# Reading an antibody interface on a cation transporter

The surface this antibody covers combines a stretch of helix, neighbouring strands and loops rich in charged residues. It belongs to a cation transporter from an unclassified Pseudoclavibacter, possibly to just one domain of that protein.

Target sequence: MPMTSANTAPSRLRLILHVPDGLPEAAEVQRLRSAVDSLPGVSAAQVRTGHMQLDGTPVVTVDYSSVGPATPVDSLTGILAAIRSILDDRVESISVDQDPAK

Starting antibody Fv: VH: EVQLQQSGAELVKPGASVKLSCKASGYTSNSSYTHWVKQRPGRGLEWIGRIYTAKGIAKYNEKFKSKATLTVDKPSSTAYMQLSSLTSEDSAVYYCARRSSKDGVAKEYWGQGTTLTVSS VL: QAVVTQESALTTSPGETVTLTCRSSTGAITILSIVNWVQEKPDHLFTGLIGGTILRSPGVPARFSGSLIGNKAALTITGAQTEDEAIYFCALAVNHSKVFGGGTKLTVL

Co-folded model of the target and the binder:
């Protein structure tokens, strides 16, 4: 039976983690990437640092795709646990960046 | 194992200042915030502010910005809160709280509280 | 100016399931929101139960769970016990600050 869906859900999700007291160390970024990449249902994980364009707030972005029948939302609990384990309460807020139109 | 030990009760006169302490033990990292919270009977909990232990950078609830000053002494693993120009409205129990994380989901630990009484 | 609202009091019985809620005036609470649940027992004994809206802290009994119900955060106690009689606060991270709800007094009879 072919796997088809009547609904078009996003296949990739970007989380924006606000870290107002400074960017994490490169080692922490790599540990987060490794933890996210190892989660079931996750592929093509990228973790990057940057700053919000409007106000310069330091941010960490976590981008990932889903594998198989999973959606990116199915992996959120594991991703949030990894974020908390490595960055702890330095993350003040998390927002979702909608996948830009092609 | 993880513990926050706060300084003892204070009885002070209006107009004075007081410095409360919160000593951390069992923490393996300075990469977390120490939060300060005020509790008065019937008033619930009020967040005063936080200080990033690693860099000594503080942020405050606007209500407390002119009342409280947060500092940290890294060698002693002790956070401090100074309250200035004390009035009877500052009589409360004050808590410090700080998360600790080790290979898993973090837990927020709370100190035992310091009772401050401002009395003429 | 964010306001966080909780039930002022709830009564339950041992073995029953009870749910406490936490609502924000600034908008819907989502899985991405940062909501903490804290238990206060007599003599000012505070214990962190739930972090990050849904993440049960180490050592917290499995009967406690955090979730979302509609636009609110929820703390559910599945099979309440007499020692769960306490005041429960939620705290929401908003605008680089933290806002506590008024607290829910849970009575277990």
């Amino acid at each position: 039976m072919p796997m088809t869906s009547a609904n078009t859900a996003p296949s990739r999700l970007r989380l924006i983690l606000h870290v107002p007291d400074g960017l994490p160390e490169a080692a922490e970024v790599q540990r987060l990437r490794s933890a996210v990449d190892s989660l079931p249902g996750v592929s093509a994980a990228q973790v990057r640092t940057g700053h919000m364009q409007l106000d310069g707030t330091p941010v960490v972005t976590v981008d990932y795709s889903s594998v198989g029948p999973a959606t990116p939302v199915d992996s959120l609990t594991g991703i949030l646990a990894a974020i908390r384990s490595i960055l702890d309460d330095r993350v003040e807020s998390i927002s979702v960046d909608q996948d830009p139109a092609k | 194992e993880v513990q926050l030990q706060q300084s003892g009760a204070e009885l002070v006169k209006p107009g004075a200042s007081v410095k409360l302490s919160c000593k951390a033990s069992g923490y393996t990292s300075n990469s977390s915030y120490t939060h300060w919270v005020k509790q008065r009977p019937g008033r619930g909990l009020e967040w005063i502010g936080r200080i990033y232990t690693a860099k000594g950078i503080a942020k405050y609830n606007e209500k407390f910005k002119s009342k409280a000053t947060l500092t940290v002494d890294k060698p002693s693993s002790t956070a401090y809160m100074q309250l200035s120009s004390l009035t009877s409205e500052d009589s409360a129990v004050y808590y410090c709280a700080r998360r600790s994380s080790k290979d898993g989901v973090a837990k927020e630990y709370w100190g035992q509280g310091t009772t401050l009484t401002v009395s003429s | 100016q964010a306001v966080v609202t909780q039930e002022s009091a709830l009564t339950t019985s041992p073995g029953e399931t009870v749910t406490l809620t936490c609502r924000s005036s600034t908008g819907a609470i989502t899985i991405l929101s940062i909501v903490n649940w804290v238990q206060e027992k007599p003599d000012h004994l505070f214990t962190g139960l739930i972090g990050g809206t849904i993440l049960r802290s180490p050592g917290v009994p499995a009967r406690f769970s955090g979730s979302l119900i509609g636009n609110k955060a929820a703390l559910t106690i599945t099979g309440a016990q007499t020692e769960d009689e306490a005041i429960y606060f939620c705290a929401l991270a908003v605008n680089h600050s933290k806002v506590f709800g008024g607290g829910t007094k849970l009575t277990v009879l």

All structures and outcomes here come from computation, not experiment. Numbering is sequential along each chain. Antibody residues are marked heavy or light, and unmarked residues are the target's. Each step mutates the current lead, initially the starting antibody, and is compared with it.

## Step 1: heavy K107D, light I31L/H96G

Heavy K107 has no steady contact, light I31 rests on L80, and light H96 hydrogen-bonds to E92. Would this variant be predicted to bind better or worse?

Result: Neither; about the same, so the lead stays. Light L31 reaches L76 as well as L80, while light G96 hardly meets E92 and heavy D107 stays clear. A gain and a loss may cancel.

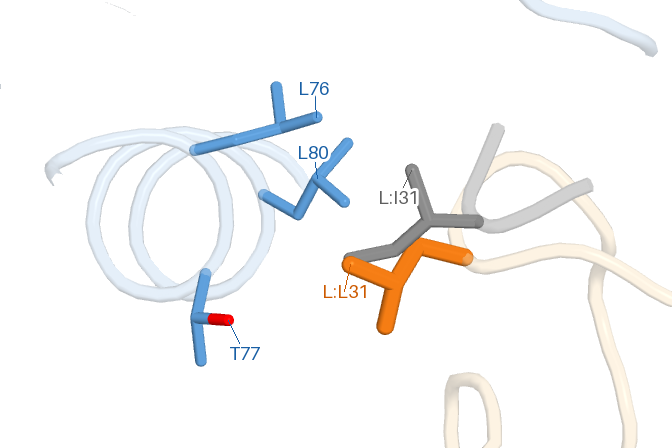
Light I31L near target L76, T77 and L80, with the old side chain gray, the new one orange and the target blue. Here and below, any dashes link polar atoms that lie close in one sampled model; the text goes by what most predictions agree on, which may be fewer bonds.

## Step 2: heavy S31T, light A93R

Heavy S31 lies against R90, and light A93, in CDR-L3, only grazes E92. Should we expect this variant to bind worse?

Result: No, it should bind better, and it becomes the current lead. Light R93 hydrogen-bonds to the backbone of D89 and V91, and heavy T31 adds a bond from its own backbone to R90. Arginine's long reach and hydrogen-bond donors suit exposed carbonyls, though either mutation could supply the gain.

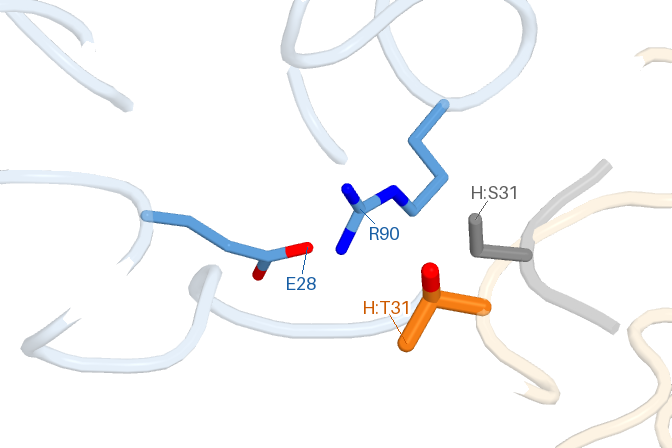
Heavy S31T near target E28 and R90.

## Step 3: heavy Y33T/I57V, light L32P

Heavy Y33 hydrogen-bonds to D21 and packs against D21, D89 and R90, while heavy I57 skims D21. Light L32 contacts L80, I94 and V96, and its backbone bonds to R84. Do these mutations improve predicted recognition?

Result: No, it worsens greatly. No reliable binding arrangement emerges, so new contacts cannot be read. Threonine lacks tyrosine's reach and proline has no backbone NH, so two anchors may be disturbed together.

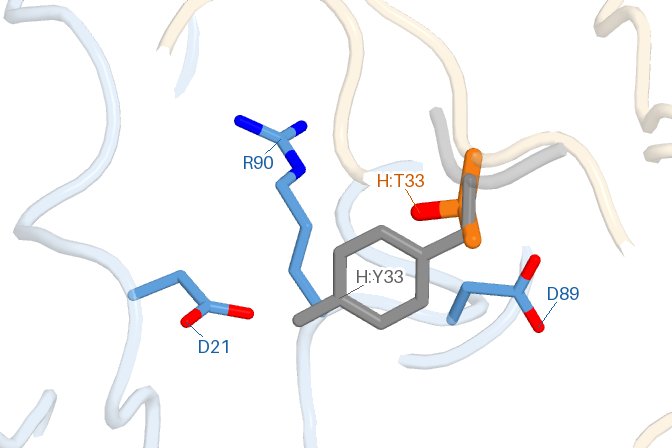
Heavy Y33T, laid onto the lead's pose, near target D21, D89 and R90.

## Step 4: light R93I/N95G

Light R93 holds the backbone of D89 and V91, while light N95 brushes E92. In what direction, if any, would modelled binding move?

Result: Downward. Both new residues merely brush E92. Isoleucine's side chain cannot donate hydrogen bonds, which probably explains the drop, although glycine may also loosen the loop.

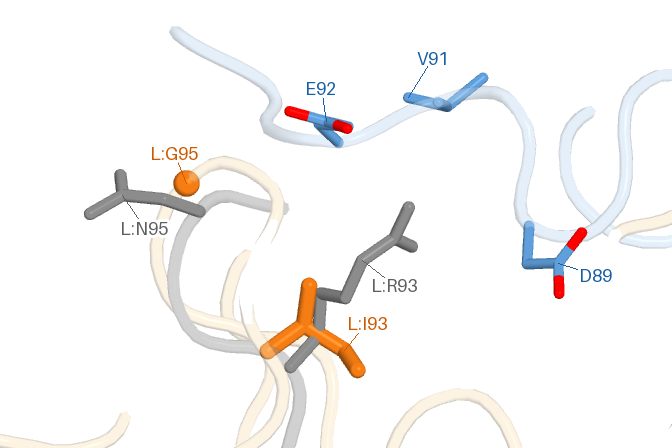
Light R93I/N95G near target D89, V91 and E92.

## Step 5: heavy R50L, light N95Y

Heavy R50, in CDR-H2, forms a salt bridge with D21, and light N95 sits loosely beside E92. Is this pair bad news for predicted binding?

Result: Yes, it is bad news. Heavy L50 loses touch with the target, light Y95 adds no real contact, and light R93 releases V91. Heavy R99 gains a salt bridge with D89, apparently too little to compensate.

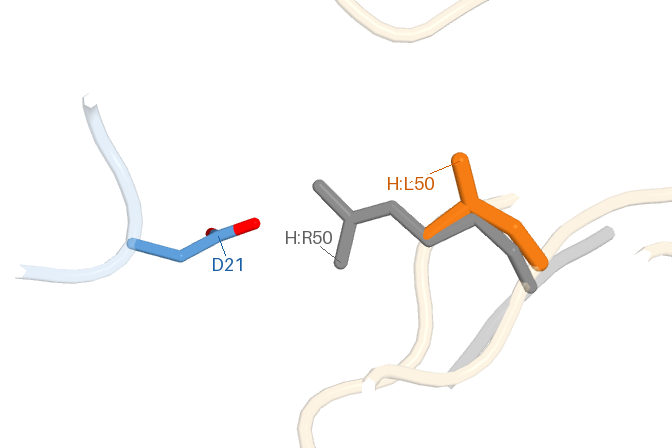
Heavy R50L near target D21.

## Step 6: heavy Y33G/S101A, light I54L

Heavy Y33 spans D21, D89 and R90, heavy S101 barely reaches S85, and light I54 leans on T77. Would these mutations make the antibody better or worse at binding in the model?

Result: Worse. Heavy G33 offers only a backbone bond to D89, light L54 eases off T77, and heavy K55 loses its bond to the D21 backbone. Heavy A101 does settle against S85, but that seems a poor trade for an aromatic ring.

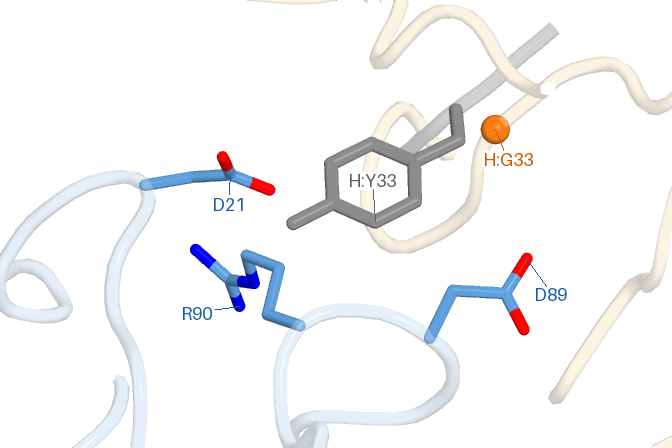
Heavy Y33G near target D21, D89 and R90.

## Step 7: heavy Y33W, light L32G

Heavy Y33 sits among the charged loops, and light L32 on the hydrophobic L80, I94 and V96. Is this variant expected to bind better or worse?

Result: Far worse. The antibody shifts position. Heavy W33 touches D21 and D89 but loses R90 and the hydrogen bond to D21, while light G32 makes only a backbone bond with I94. Tryptophan's different shape and the missing leucine could both contribute.

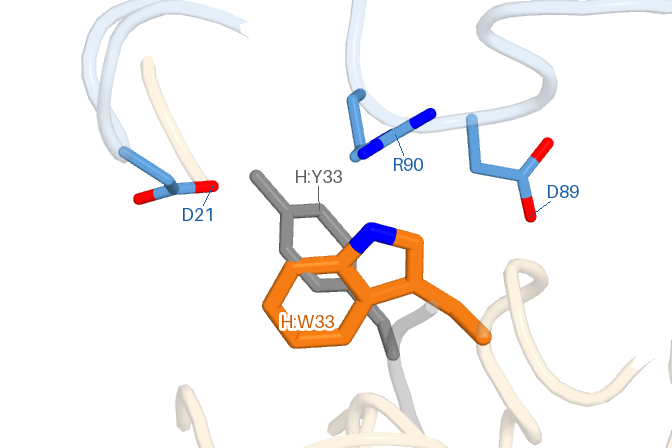
Heavy Y33W near target D21, D89 and R90.

## Step 8: light I31N/H96G

Light I31 packs against L80 and bonds to R84 through its backbone, as light H96 does to E92. Should this variant bind worse, by prediction?

Result: Yes, worse than the current lead. Both bonds disappear, and light L32 slips off I94. Light N31 still touches L80, but a polar amide likely suits it poorly. Light H96G accompanied leucine at light 31 without net cost in step 1, which casts suspicion on asparagine, though the background differed.

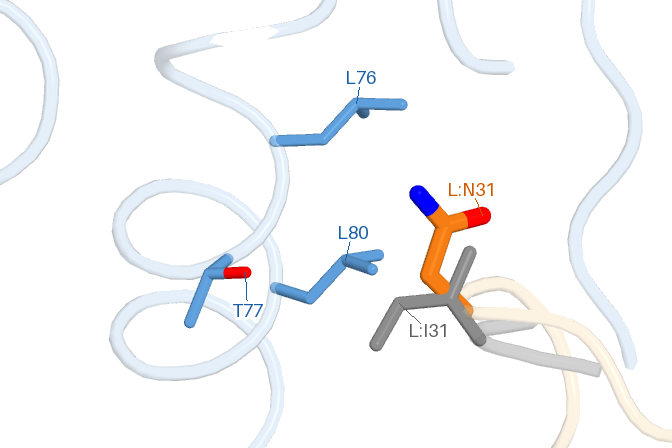
Light I31N near target L76, T77 and L80.

## Step 9: heavy Y33R, light I54L/R93D

Heavy Y33 bonds to D21, light I54 contacts T77, and light R93 bonds to the backbone of D89 and V91. Does computed recognition improve?

Result: No, it worsens. Heavy R33 forms salt bridges with D21 and D89 but brings its positive charge close to R90. Light L54 loosens from T77, and light D93 loses both bonds, plausibly because a carboxylate cannot donate to carbonyls. New salt bridges do not guarantee a better design.

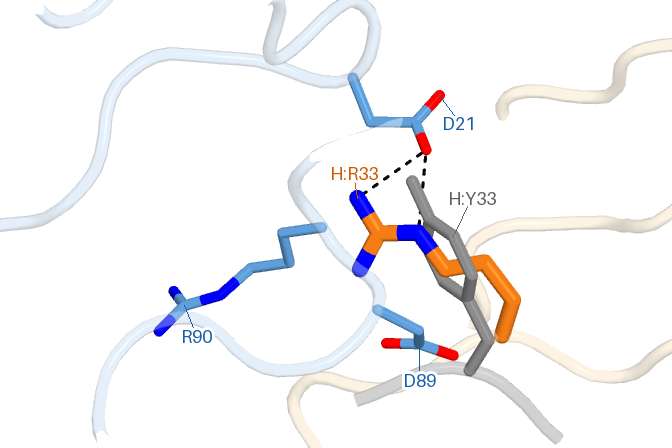
Heavy Y33R near target D21, D89 and R90.

## Step 10: heavy T31Y, light H96N

Heavy T31 packs against R90 and bonds to it through its backbone. The light H96 backbone bonds to E92. Which way, if any, does predicted binding go?

Result: Downward. Heavy Y31 keeps the packing and hydrogen-bonds to E25, but both backbone bonds vanish, as does a bond from heavy H35 to D89. The longer reach seems not to repay those losses.

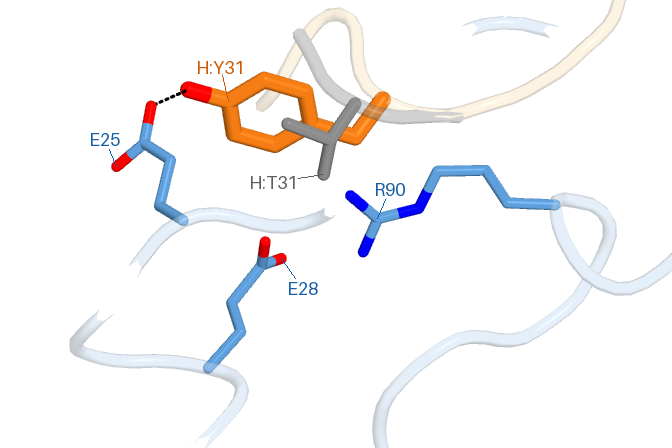
Heavy T31Y near target E25, E28 and R90.

## Step 11: heavy R50N/Y52W, light S33D

Heavy R50 pairs with D21, heavy Y52 lies against D21 and R90, and the light S33 backbone bonds to R84. Is this combination bad news in the model?

Result: Yes, it is. Heavy W52 keeps both contacts, but heavy N50 and light D33 hold nothing steadily. Heavy K59 picks up salt bridges with D21 and E92, while light L32 leaves I94 and light L55 leaves R84. The cost may be spread across both chains.

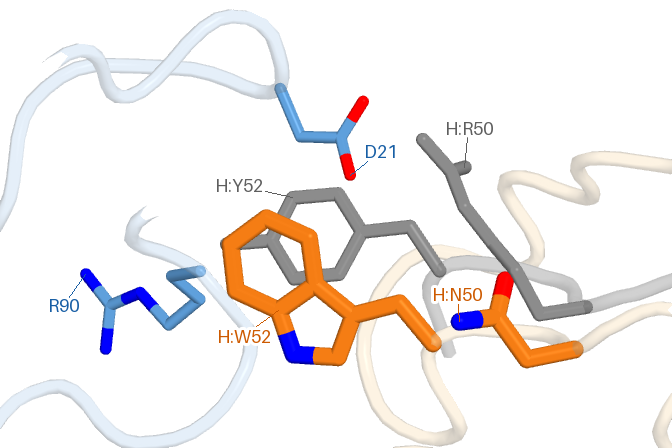
Heavy R50N/Y52W near target D21 and R90.

## Step 12: heavy H35Y, light I34V/R93D

Heavy H35 hydrogen-bonds to D89, light I34 lies loosely by R84, V91 and E92, and light R93 grips the backbone of D89 and V91. Would predicted binding become better or worse?

Result: Much worse, with no trustworthy placement on the target. Tyrosine may crowd D89, and aspartate brings negative charge to an acidic region, but the causes cannot be separated.

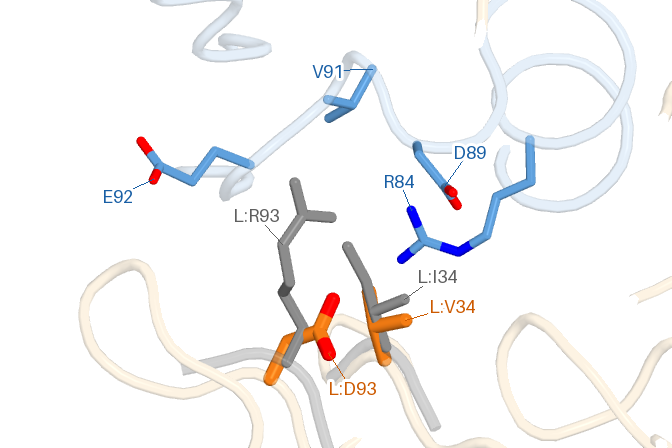
Light I34V/R93D near target R84, D89, V91 and E92.

## Step 13: light I31E/S33Y

Both CDR-L1 residues bond to R84 through their backbones, and light I31 also touches L80. Would the variant be modelled as binding better or worse?

Result: Far worse. The model finds no convincing complex. Charge beside the helix's leucines, or a bulky ring in place of serine, may unseat the loop.

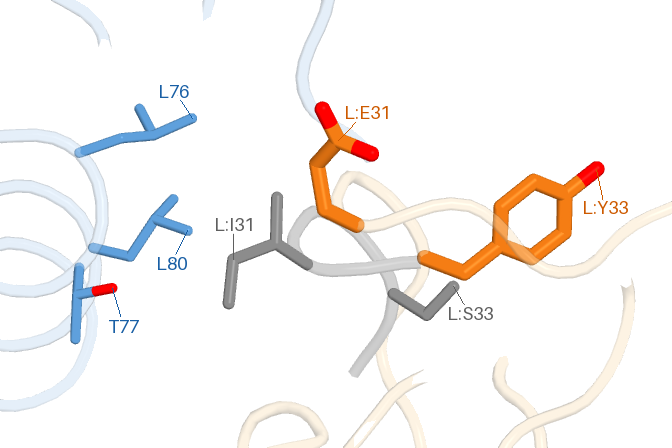
Light I31E/S33Y near target L76, T77 and L80.

## Step 14: heavy Y33V, light L55I/R93W

Heavy Y33 covers D21, D89 and R90, light L55 rests on A81 and R84, and light R93 bonds to the D89 and V91 backbone. Should we expect weaker binding?

Result: Yes, far weaker by prediction, and the antibody moves. Heavy V33 retains only D21, light I55 trades R84 for S85, and light W93 lies against E92. These greasier side chains give up hydrogen bonds that probably help position the antibody.

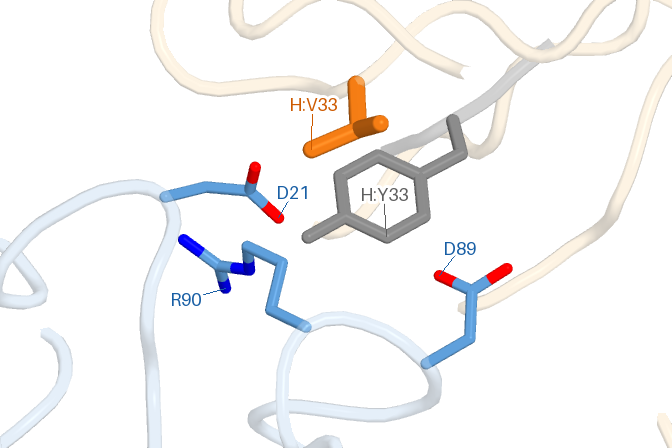
Heavy Y33V near target D21, D89 and R90.

## Step 15: light L32R/S33A

Light L32 packs against L80, I94 and V96, and both it and light S33 make backbone bonds to R84. Does modelled recognition improve?

Result: No, it worsens sharply, leaving no dependable pose. Pushing arginine into a hydrophobic patch near the positive R84 is a likely cause, though alanine's share is unknown.

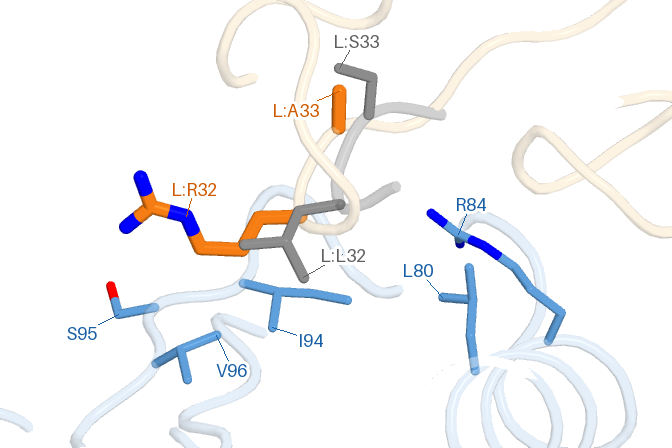
Light L32R/S33A near target L80, R84, I94, S95 and V96.

## Step 16: heavy V105A/A106Q, light L55F

Heavy V105 and A106, in CDR-H3, make no steady contact. Light L55, in CDR-L2, touches A81 and R84. In what direction, if any, would computed binding move?

Result: Upward, and this becomes the current lead. Light F55 spreads across T77, L80, A81 and R84, while heavy Q106 packs against R84 and bonds to its backbone. Heavy A105 stays clear. A broad ring on the helix and a longer polar side chain could each help, despite the bonds lost from heavy H35 and light S33.

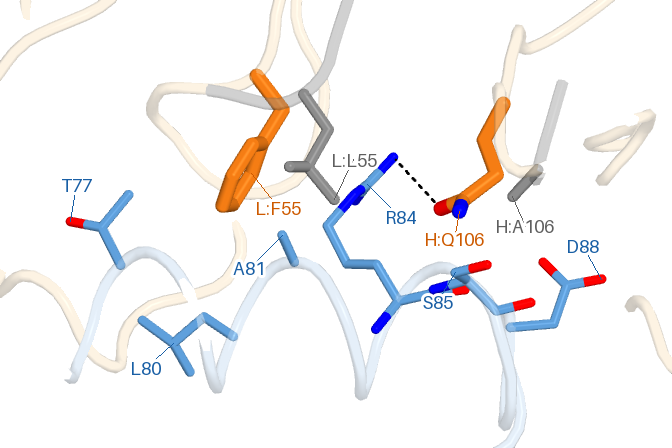
Light L55F and heavy A106Q near target T77, L80, A81, R84, S85 and D88.

## Step 17: heavy G104R, light L32V/G51A

Heavy G104 grazes S85, light L32 now contacts I94 and V96, and the framework residue light G51 skims R84. Are these mutations bad news for predicted binding?

Result: No, neither good nor bad, so the lead stays. Light V32 keeps both contacts and adds L80, while the other two positions remain peripheral. Valine appears to preserve the hydrophobic fit.

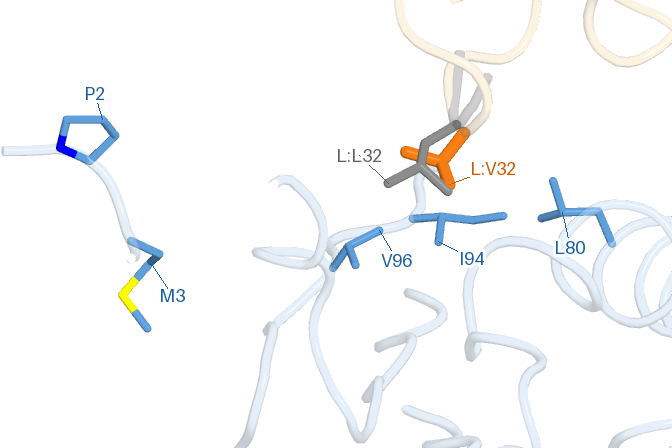
Light L32V near target P2, M3, L80, I94 and V96.

## Step 18: light I31L/V35L/S57D

Light I31 now only brushes L76 and L80, and light V35 and S57 have no steady contact. Would this trio make the modelled antibody a worse binder or a better one?

Result: Better, and it becomes the current lead. Light D57 forms a salt bridge with R84, light L31 packs against L76, and light I34 gains I94. Light L35 stays off the target. Charge pairing and closer packing plausibly share the credit.

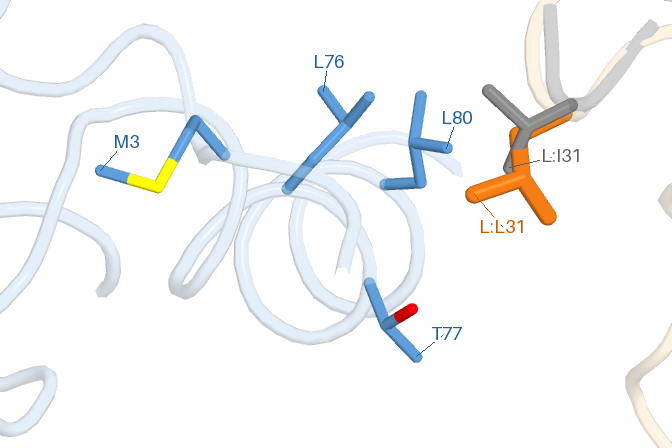
Light I31L near target M3, L76, T77 and L80.

## What this target asks of a binder

The best design is that of step 18, predicted to bind far better than the start, with a confidently modelled interface. It carries heavy S31T/V105A/A106Q and light I31L/V35L/L55F/S57D/A93R.

Final sequence: VH: EVQLQQSGAELVKPGASVKLSCKASGYTSNTSYTHWVKQRPGRGLEWIGRIYTAKGIAKYNEKFKSKATLTVDKPSSTAYMQLSSLTSEDSAVYYCARRSSKDGAQKEYWGQGTTLTVSS VL: QAVVTQESALTTSPGETVTLTCRSSTGAITLLSILNWVQEKPDHLFTGLIGGTIFRDPGVPARFSGSLIGNKAALTITGAQTEDEAIYFCALRVNHSKVFGGGTKLTVL

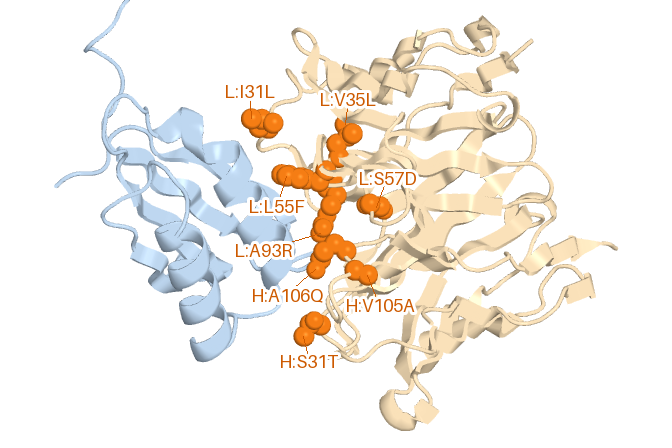
The whole final complex, target pale blue and antibody pale orange, with side chains changed from the start as orange spheres.

Because mutations came in groups, individual preferences are inferences. On the helix and strand, the predictions favor hydrophobic side chains: leucine at light 31 for L76, leucine or valine at light 32 for I94 and V96, and phenylalanine at light 55 along the helix. Aspartate at light 57 complements R84.

Around the loops, they favor tyrosines at heavy 33 and 52 against D21 and R90, with threonine at heavy 31. Heavy R99 pairs with D88, and light H96 bonds to E92. Long hydrogen-bond donors suit the exposed backbone: heavy K55 at D21, heavy Q106 now at S85, and light R93 at D89.

The predictions argue against polar or charged residues at light 31 and 32, and against glycine or proline at light 32. Every variant that replaces heavy Y33, heavy R50 or light R93 is also computed to bind worse, even when it gains salt bridges elsewhere.